The target was ribosomal protein L6 from the Terrabacteria group, possibly a single domain of it.

Target sequence: MSRIGKKPIEIPSGVTIDVKDNLVTVKGPKGEDSQLVSKNLKLEQNDNELNVIASENPTKIENQEHGLFRSLIANMVLGVTEGYQKNSSNRRNRI

Starting nanobody, with residues numbered sequentially along the chain: QVQLQESGGGLVQAGGSLRLSCAASGSTSGISYTGWYRQAPGKLRELVAAIFSDGGTNYADSVKGRFTISRDNAKNTVYLQMNSLKAEDTAVYYCNALVSRGDEESLYWGQGTQVTVSS

Co-folded model of the target and the binder:
Amino acid sequence: MSRIGKKPIEIPSGVTIDVKDNLVTVKGPKGEDSQLVSKNLKLEQNDNELNVIASENPTKIENQEHGLFRSLIANMVLGVTEGYQKNSSNRRNRI
Amino acid sequence: QVQLQESGGGLVQAGGSLRLSCAASGSTSGISYTGWYRQAPGKLRELVAAIFSDGGTNYADSVKGRFTISRDNAKNTVYLQMNSLKAEDTAVYYCNALVSRGDEESLYWGQGTQVTVSS
Repeated sequence: MSRIGKKPIEIPSGVTIDVKDNLVTVKGPKGEDSQLVSKNLKLEQNDNELNVIASENPTKIENQEHGLFRSLIANMVLGVTEGYQKNSSNRRNRI
Repeated sequence: QVQLQESGGGLVQAGGSLRLSCAASGSTSGISYTGWYRQAPGKLRELVAAIFSDGGTNYADSVKGRFTISRDNAKNTVYLQMNSLKAEDTAVYYCNALVSRGDEESLYWGQGTQVTVSS
């Protein structure tokens, strides 16, 4: 499993996460964002955390996807809480 | 620390080809992933292709066989070769890069480049 992919994603108050099939939708005070994630991954949510779960014996590609999609969802959570601004490690560099 | 600049978008006829570039500058030594995403108006953002530091690649089913992601390490540039373009490929294309340093990770995005496929 990816070291990065195993890190739980903290869900701040005011943020809701909906997972339907492989579509992750994140809603917060600054907006809403959605991302399709790899079918090789599962998502488990408890009260304050979202965990991205790889299969028990992931291939190298699946392990890389694990880290990538965890980081994407974490970036979305920050975006809907703090907003997207330029020149941040956790921002989209859009417009 | 890392800046990403997309280029190569434009208007092309269906069946045509374009090559997108994602040039990385700054502290690029820790890049573990570079990915291409696209978003059309009123549509969800989707992963198109990704290339990992070990050379592994991943493609969306909708582009397999038509698109190829590649990397030139000397230029710190990741390319997306798009062949056999269709109207449904019309979107703004974004690259991103994940930088990992020890226990820290940072995700950087480019500003996007428009691809328009005319029938």

The structures and binding effects described below were computed rather than measured, and however plausible they seem, they remain predictions.

## Design 1: Y108->L

This design replaced Y108, a CDR3 tyrosine of the binder, with leucine. Introducing Y108->L was predicted to lower binding to the target, and the starting nanobody remained the running best. Y108 had rested against the target's S89, whereas L108 was not placed with any confidence in the model. Leucine lacks the aromatic ring and hydroxyl of tyrosine, which probably made it a poorer partner for this polar stretch of the target.

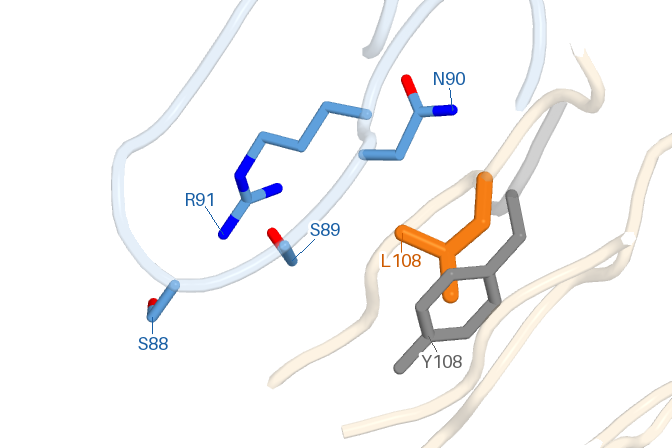
Close-up of Y108->L, with the old side chain in gray, the new one in orange and the target's S88, S89, N90 and R91 in blue. Each close-up shows one of several predicted models, with close polar atoms joined by dashes; the discussion ignores those that don't recur across predictions.

## Design 2: N58->Y/D103->R

Two replacements were made together, N58->Y in CDR2 and D103->R in CDR3. The double variant's affinity for the target was estimated to be close to that of the running best, which was therefore kept. N58 had hydrogen-bonded to the target's E65; Y58 instead hydrogen-bonded to Q35 and lay against L68, in a different pose. D103 had made only slight contact with the target's R3 and K7, and R103 kept only a slight contact with K7. One set of contacts appears to have been exchanged for another of similar worth, though the share of each replacement cannot be separated.

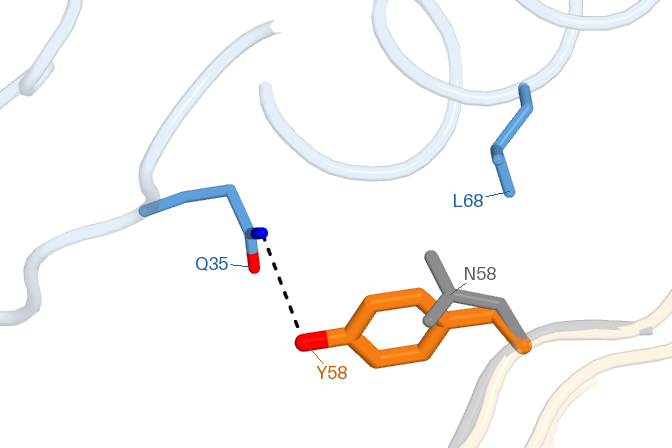
Close-up of N58->Y, with the old binder laid onto the new pose and the target's Q35 and L68 drawn.

## Design 3: L107->V/Y108->I

Here two neighbouring CDR3 residues were changed, L107->V and Y108->I. The likely effect of the pair was that binding would get weaker, so the running best again stood. L107 had sat against the target's L72 and N75, and Y108 against S89; neither V107 nor I108 was confidently placed. Both new side chains are smaller than the old ones, which may have left the contacts poorly filled. The decline cannot be assigned to either residue alone.

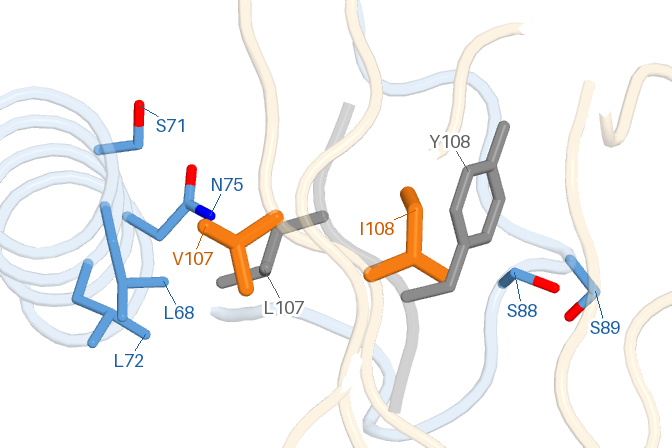
Close-up of L107->V/Y108->I, with the target's L68, S71, L72, N75, S88 and S89 drawn.

## Design 4: Y33->D/F52->W

This design combined Y33->D in CDR1 with F52->W in CDR2. The expected effect on affinity was detrimental, and the running best did not change. Y33 had lain on the target's L68 and F52 on Q64, but the model gave no dependable position for either D33 or W52. A charged aspartate is a poor match for a leucine, which probably contributed; what the tryptophan did on its own remained open.

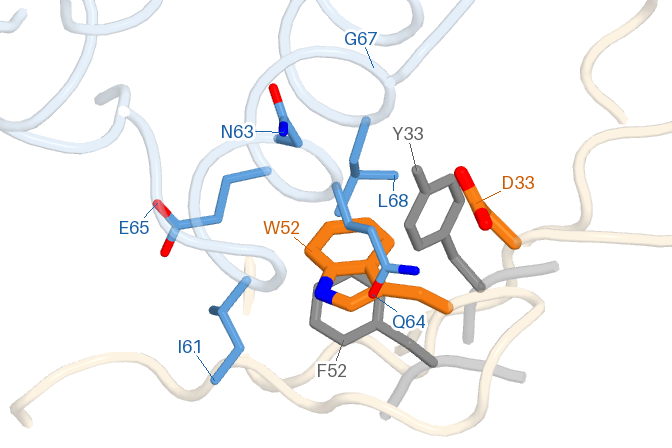
Close-up of Y33->D/F52->W, with the target's I61, N63, Q64, E65, G67 and L68 drawn.

## Design 5: S106->Y

A single CDR3 replacement, S106->Y, was made next. Introducing it was predicted to raise binding to the target by a large margin, and this design became the running best. S106 had only brushed the target's S89, while Y106 lay against R94. The pose shifted, L98 reached I95, and the backbones of E105 and L107 formed hydrogen bonds with those of I95 and N93. An aromatic ring is a favourable neighbour for an arginine, which probably helped to hold CDR3 against this end of the target.

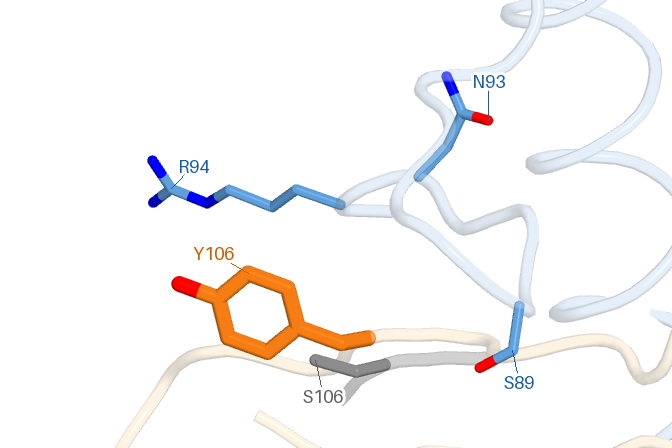
Close-up of S106->Y, with the target's S89, N93 and R94 drawn.

## Design 6: F52->V

In CDR2, F52 was replaced by valine. The F52->V variant's affinity was estimated to be far lower than that of the running best, which was retained. F52 had covered the target's Q64 and L68; V52 touched K60 and I61 instead, in a shifted pose. Y33, D54 and N58 gained contacts with Q64, K60 and I61 respectively, but Y37 lost L72, R45 lost its salt bridge with D33, and L98 lost S71. The small side chain probably could not replace the broad surface of the phenylalanine ring.

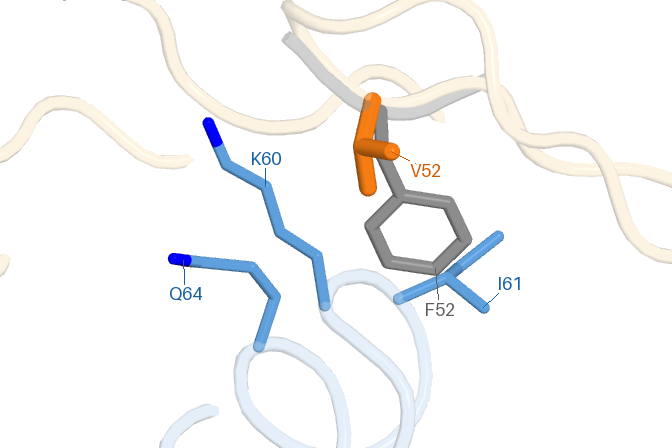
Close-up of F52->V, with the old binder laid onto the new pose and the target's K60, I61 and Q64 drawn.

## Design 7: S32->N/L107->F

This design paired S32->N in CDR1 with L107->F in CDR3. The likely effect was that binding would get much weaker, and the running best was unchanged. N32 only grazed the target's I4, as S32 had. F107 touched S71, L72 and N75, more of the target than L107 had reached, but the backbone hydrogen bond with N93 was gone. L98 and E105 also lost their contacts with I95, and Y106 lost R94. The bulkier ring may have disturbed the rest of CDR3, although the two replacements were not tested apart.

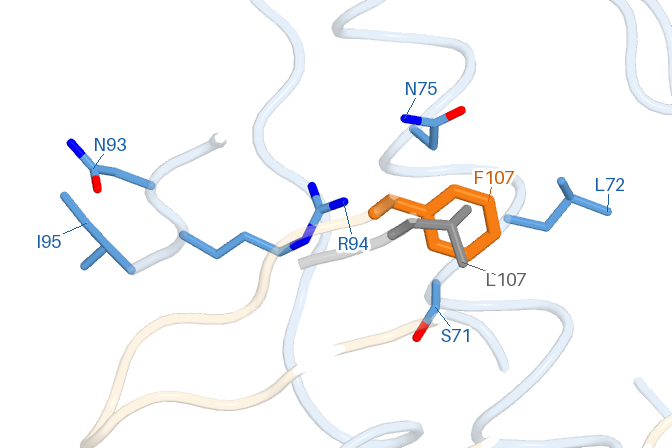
Close-up of L107->F, with the target's S71, L72, N75, N93, R94 and I95 drawn.

## Design 8: L107->T

L107 was then replaced on its own, by threonine. The expected effect on affinity was strongly detrimental, and the design was not carried forward. L107 had rested on the target's N75 and shared a backbone hydrogen bond with N93, whereas T107 had no reliable placement. Threonine is smaller and more polar than leucine, and so probably a weaker partner for a site that also includes L72.

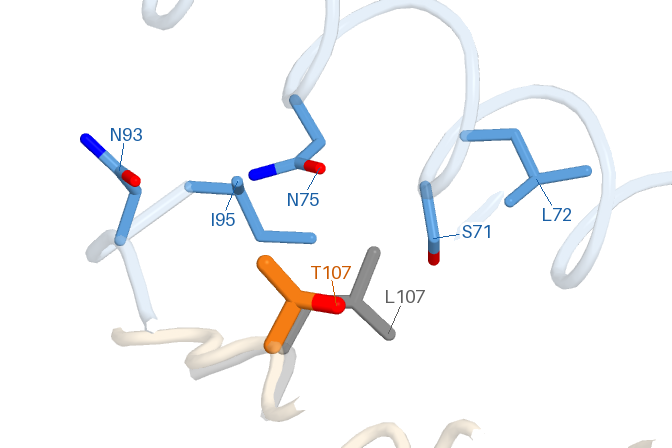
Close-up of L107->T, with the variant laid onto the earlier design's pose and the target's S71, L72, N75, N93 and I95 drawn.

## Design 9: L98->T/Y108->E

Two CDR3 residues were changed together, L98->T and Y108->E. Introducing them was predicted to lower binding to the target severely, which left the running best in place. L98 had been in contact with the target's I4, S71 and I95, and Y108 with R92; neither new side chain was confidently positioned. The loss of leucine's greasy surface between two isoleucines is a plausible cause, but this design could not show how much the glutamate added.

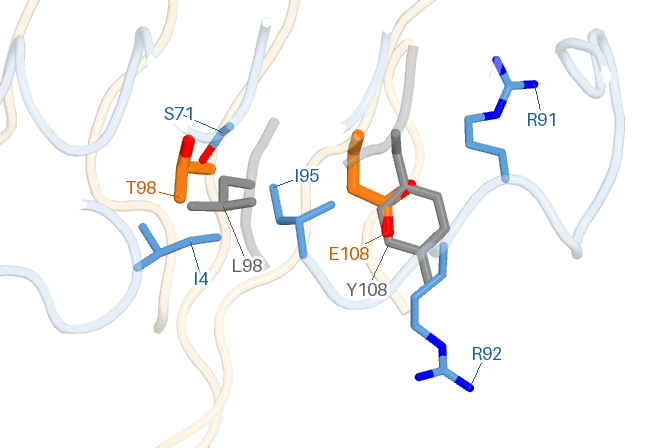
Close-up of L98->T/Y108->E, with the target's I4, S71, R91, R92 and I95 drawn.

## Design 10: S32->T

In CDR1, S32 was replaced by threonine. The S32->T variant's affinity was estimated to be lower than that of the running best, which stayed as it was. S32 had made only a slight contact with the target's I4, and T32 made no lasting contact at all. So small a change hardly accounts for the predicted loss, and its cause remained unclear.

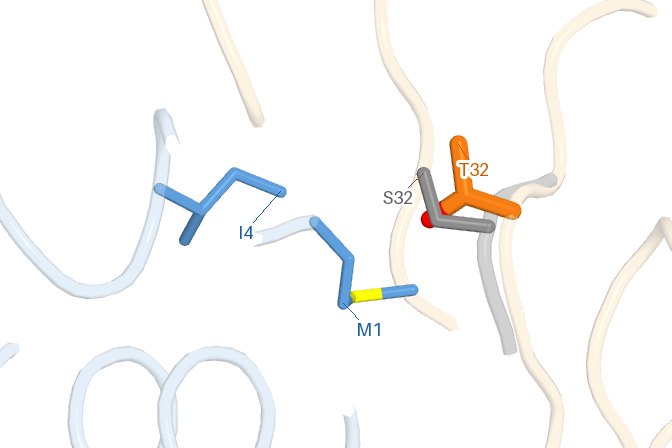
Close-up of S32->T, with the target's M1 and I4 drawn.

## Design 11: L98->E

L98 of CDR3 was replaced alone, by glutamate. The likely effect was that binding would get much weaker, and the running best was kept. L98 had touched the target's I4, S71 and I95; E98 retained only S71, through a hydrogen bond. A negative charge is unsuited to a pocket lined by isoleucines, and the one polar contact evidently did not compensate in the prediction.

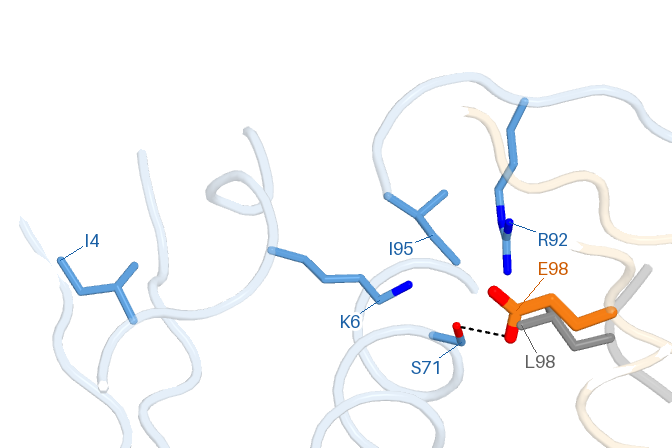
Close-up of L98->E, with the target's I4, K6, S71, R92 and I95 drawn.

## Design 12: N58->R/E104->D

This design joined N58->R in CDR2 to E104->D in CDR3. The expected effect on affinity was beneficial, and the design became the running best. N58 had hydrogen-bonded to the target's E65; R58 formed a salt bridge with E65 and also lay on I61. D104 kept the salt bridge that E104 had made with R94, but not its packing there. W109 and Q111 lost hydrogen bonds to the backbones of R91 and S89. The opposite charges of R58 and E65 probably favoured the change, though the pair was not separated.

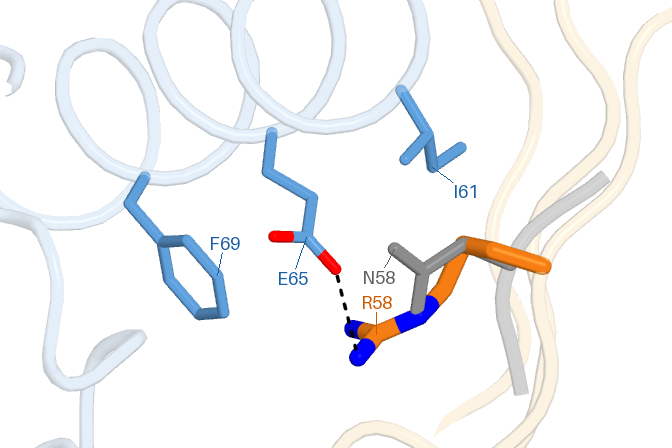
Close-up of N58->R, with the target's I61, E65 and F69 drawn.

## Design 13: R58->A/G102->E

The newly gained R58 was replaced by alanine, together with G102->E in CDR3. Introducing this pair was predicted to lower binding to the target greatly, and the running best was retained. A58 lost the salt bridge and the contact with I61, and merely grazed E65. G102 had lightly touched the target's R3, but E102 held no stable contact; L44 and L98 also lost L36 and I4. Alanine cannot pair with a charged glutamate, which probably explains part of the loss.

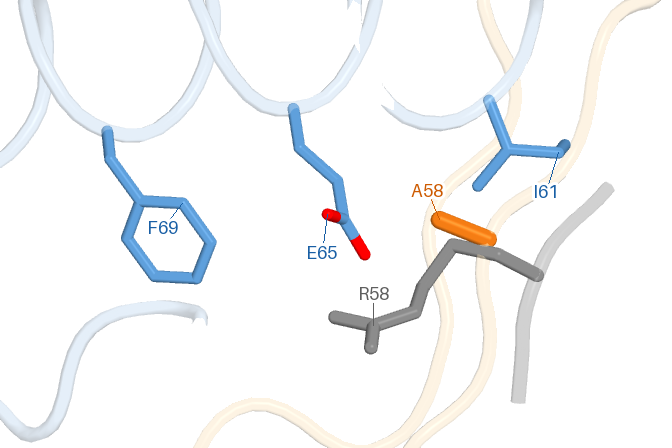
Close-up of R58->A, with the target's I61, E65 and F69 drawn.

## Design 14: Y33->D

Y33->D was now tried by itself in CDR1. The variant's affinity was estimated to be far lower than that of the running best, which did not change. Y33 had lain on the target's L68, whereas D33 held no steady contact, and L98 lost both S71 and I95. A small charged side chain probably could not serve beside a leucine.

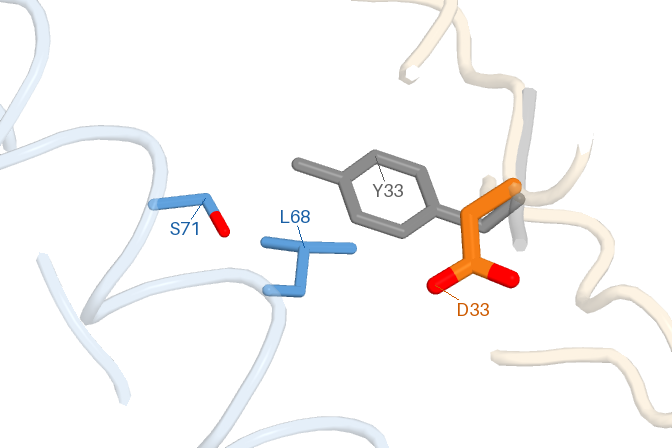
Close-up of Y33->D, with the target's L68 and S71 drawn.

## Design 15: S32->E/Y33->F

Adjacent CDR1 residues were replaced here, S32->E and Y33->F. The likely effect was that binding would get stronger, and the design became the running best. Where S32 had only grazed I4, E32 lay against it and formed a salt bridge with the target's R3. F33 kept the contact with L68 and added S71, while D104 regained packing on R94. The new pairing of opposite charges was a plausible source of the gain, but the two replacements had arrived together.

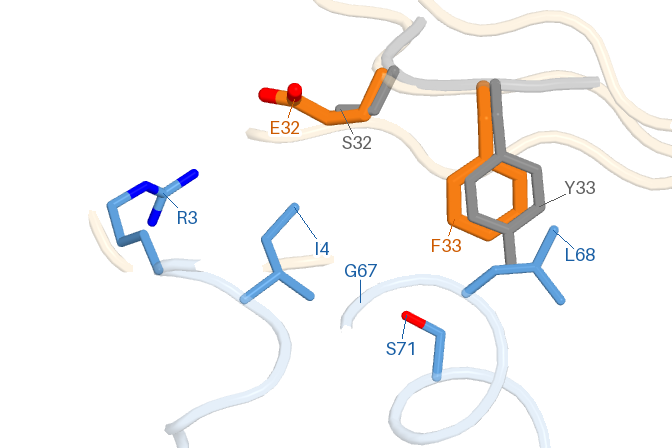
Close-up of S32->E/Y33->F, with the target's R3, I4, G67, L68 and S71 drawn.

## Design 16: F52->M

F52 in CDR2 was replaced by methionine. The expected effect on affinity was strongly detrimental, and the running best remained. M52 touched the same target residues as F52, Q64 and L68. Elsewhere, L44 moved from L36 to S34, R45 lost its hydrogen bond to Q35, and the backbone of L107 lost one to N93. Methionine is greasy but not aromatic, so the ring itself may matter here.

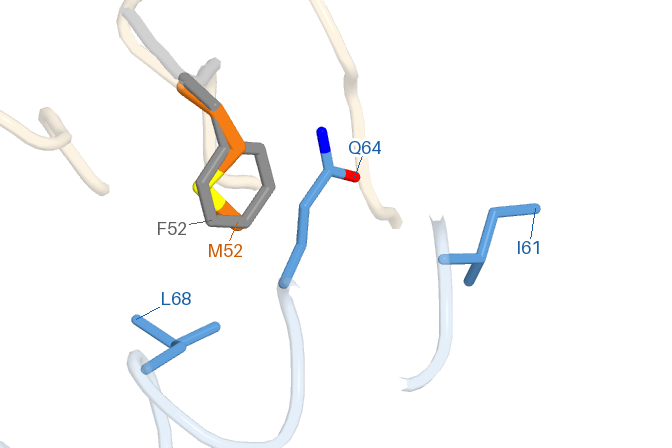
Close-up of F52->M, with the target's I61, Q64 and L68 drawn.

## Design 17: Y106->R/Y108->N

Two CDR3 tyrosines were replaced, Y106->R and Y108->N. Introducing both was predicted to lower binding to the target, and the running best was kept. Y106 had lain on N93 and R94, but R106 held no steady contact; Y108 had lain on N93, and N108 only skimmed S89. In the shifted pose L107 gained L72, while L98 and E105 lost I95 and D104 lost its packing on R94. Like charges on R106 and R94 probably disfavoured the change, though N108 may have contributed.

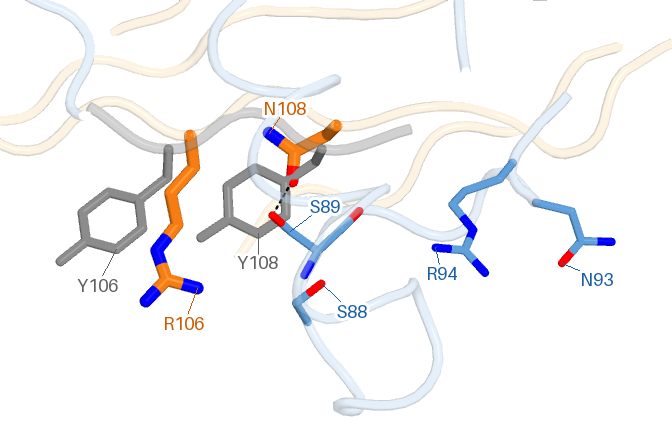
Close-up of Y106->R/Y108->N, with the target's S88, S89, N93 and R94 drawn.

## Design 18: F33->Y

F33 in CDR1 was returned to tyrosine, with E32 left in place. The F33->Y variant's affinity was estimated to be close to that of the running best, which was retained. Y33 kept the contact with the target's L68 but not that with S71. Either aromatic ring thus appeared to serve, which suggests that most of the gain predicted for S32->E/Y33->F came from E32.

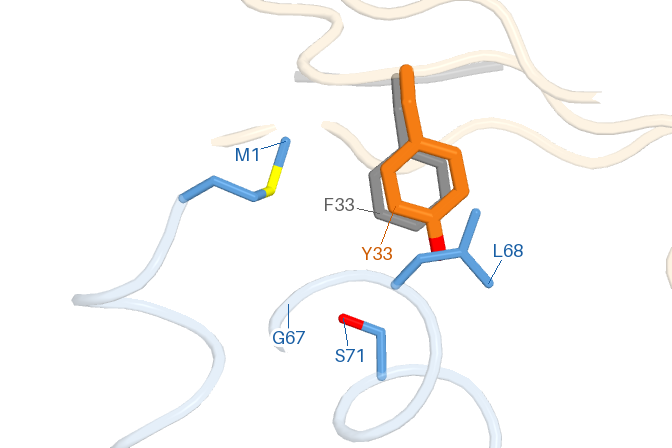
Close-up of F33->Y, with the target's M1, G67, L68 and S71 drawn.

## The best design overall

The best design was the one reached with S32->E/Y33->F, which also carried S106->Y, N58->R and E104->D. Its binding was predicted to be far stronger than that of the starting nanobody.

Sequence of the best design: QVQLQESGGGLVQAGGSLRLSCAASGSTSGIEFTGWYRQAPGKLRELVAAIFSDGGTRYADSVKGRFTISRDNAKNTVYLQMNSLKAEDTAVYYCNALVSRGDDEYLYWGQGTQVTVSS

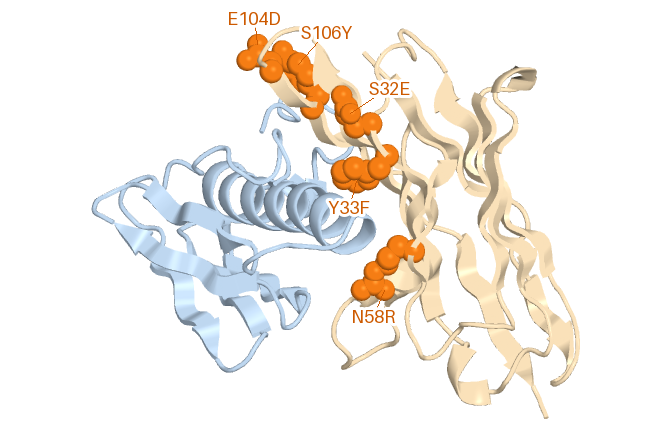
The whole complex, with the target in pale blue, the binder in pale orange and the side chains that differ from the start as orange spheres.

## What this target wants from a binder

The predictions favor a greasy, partly aromatic centre bordered by well-matched charges. At position 33, phenylalanine and tyrosine did about equally well against the target's L68, while aspartate did badly. At position 52, phenylalanine was preferred: valine and methionine were both much worse, and tryptophan was tested only alongside the harmful Y33->D.

In CDR3, leucine was favored at 98, between I4 and I95, where glutamate alone was strongly disfavored. Leucine was also favored at 107, near L72 and N75; threonine alone was much worse, and valine and phenylalanine failed in company with other changes. Tyrosine at 106, beside N93 and R94, brought a large predicted gain. At 108 tyrosine was again preferred, although only leucine was tested there alone.

Around this centre, charge should oppose charge. Glutamate at 32 suited R3, and an acid at 104 suited R94. Arginine at 58 suited E65, but its evidence came only from paired changes. The binder's R45, D54 and E105 also paired with D33, K60 and the R3/K7 pair, and are best kept, though none was varied.

The predictions advise against charged or small polar side chains at the greasy positions, against trimming the aromatic ones, and probably against a positive charge facing R94.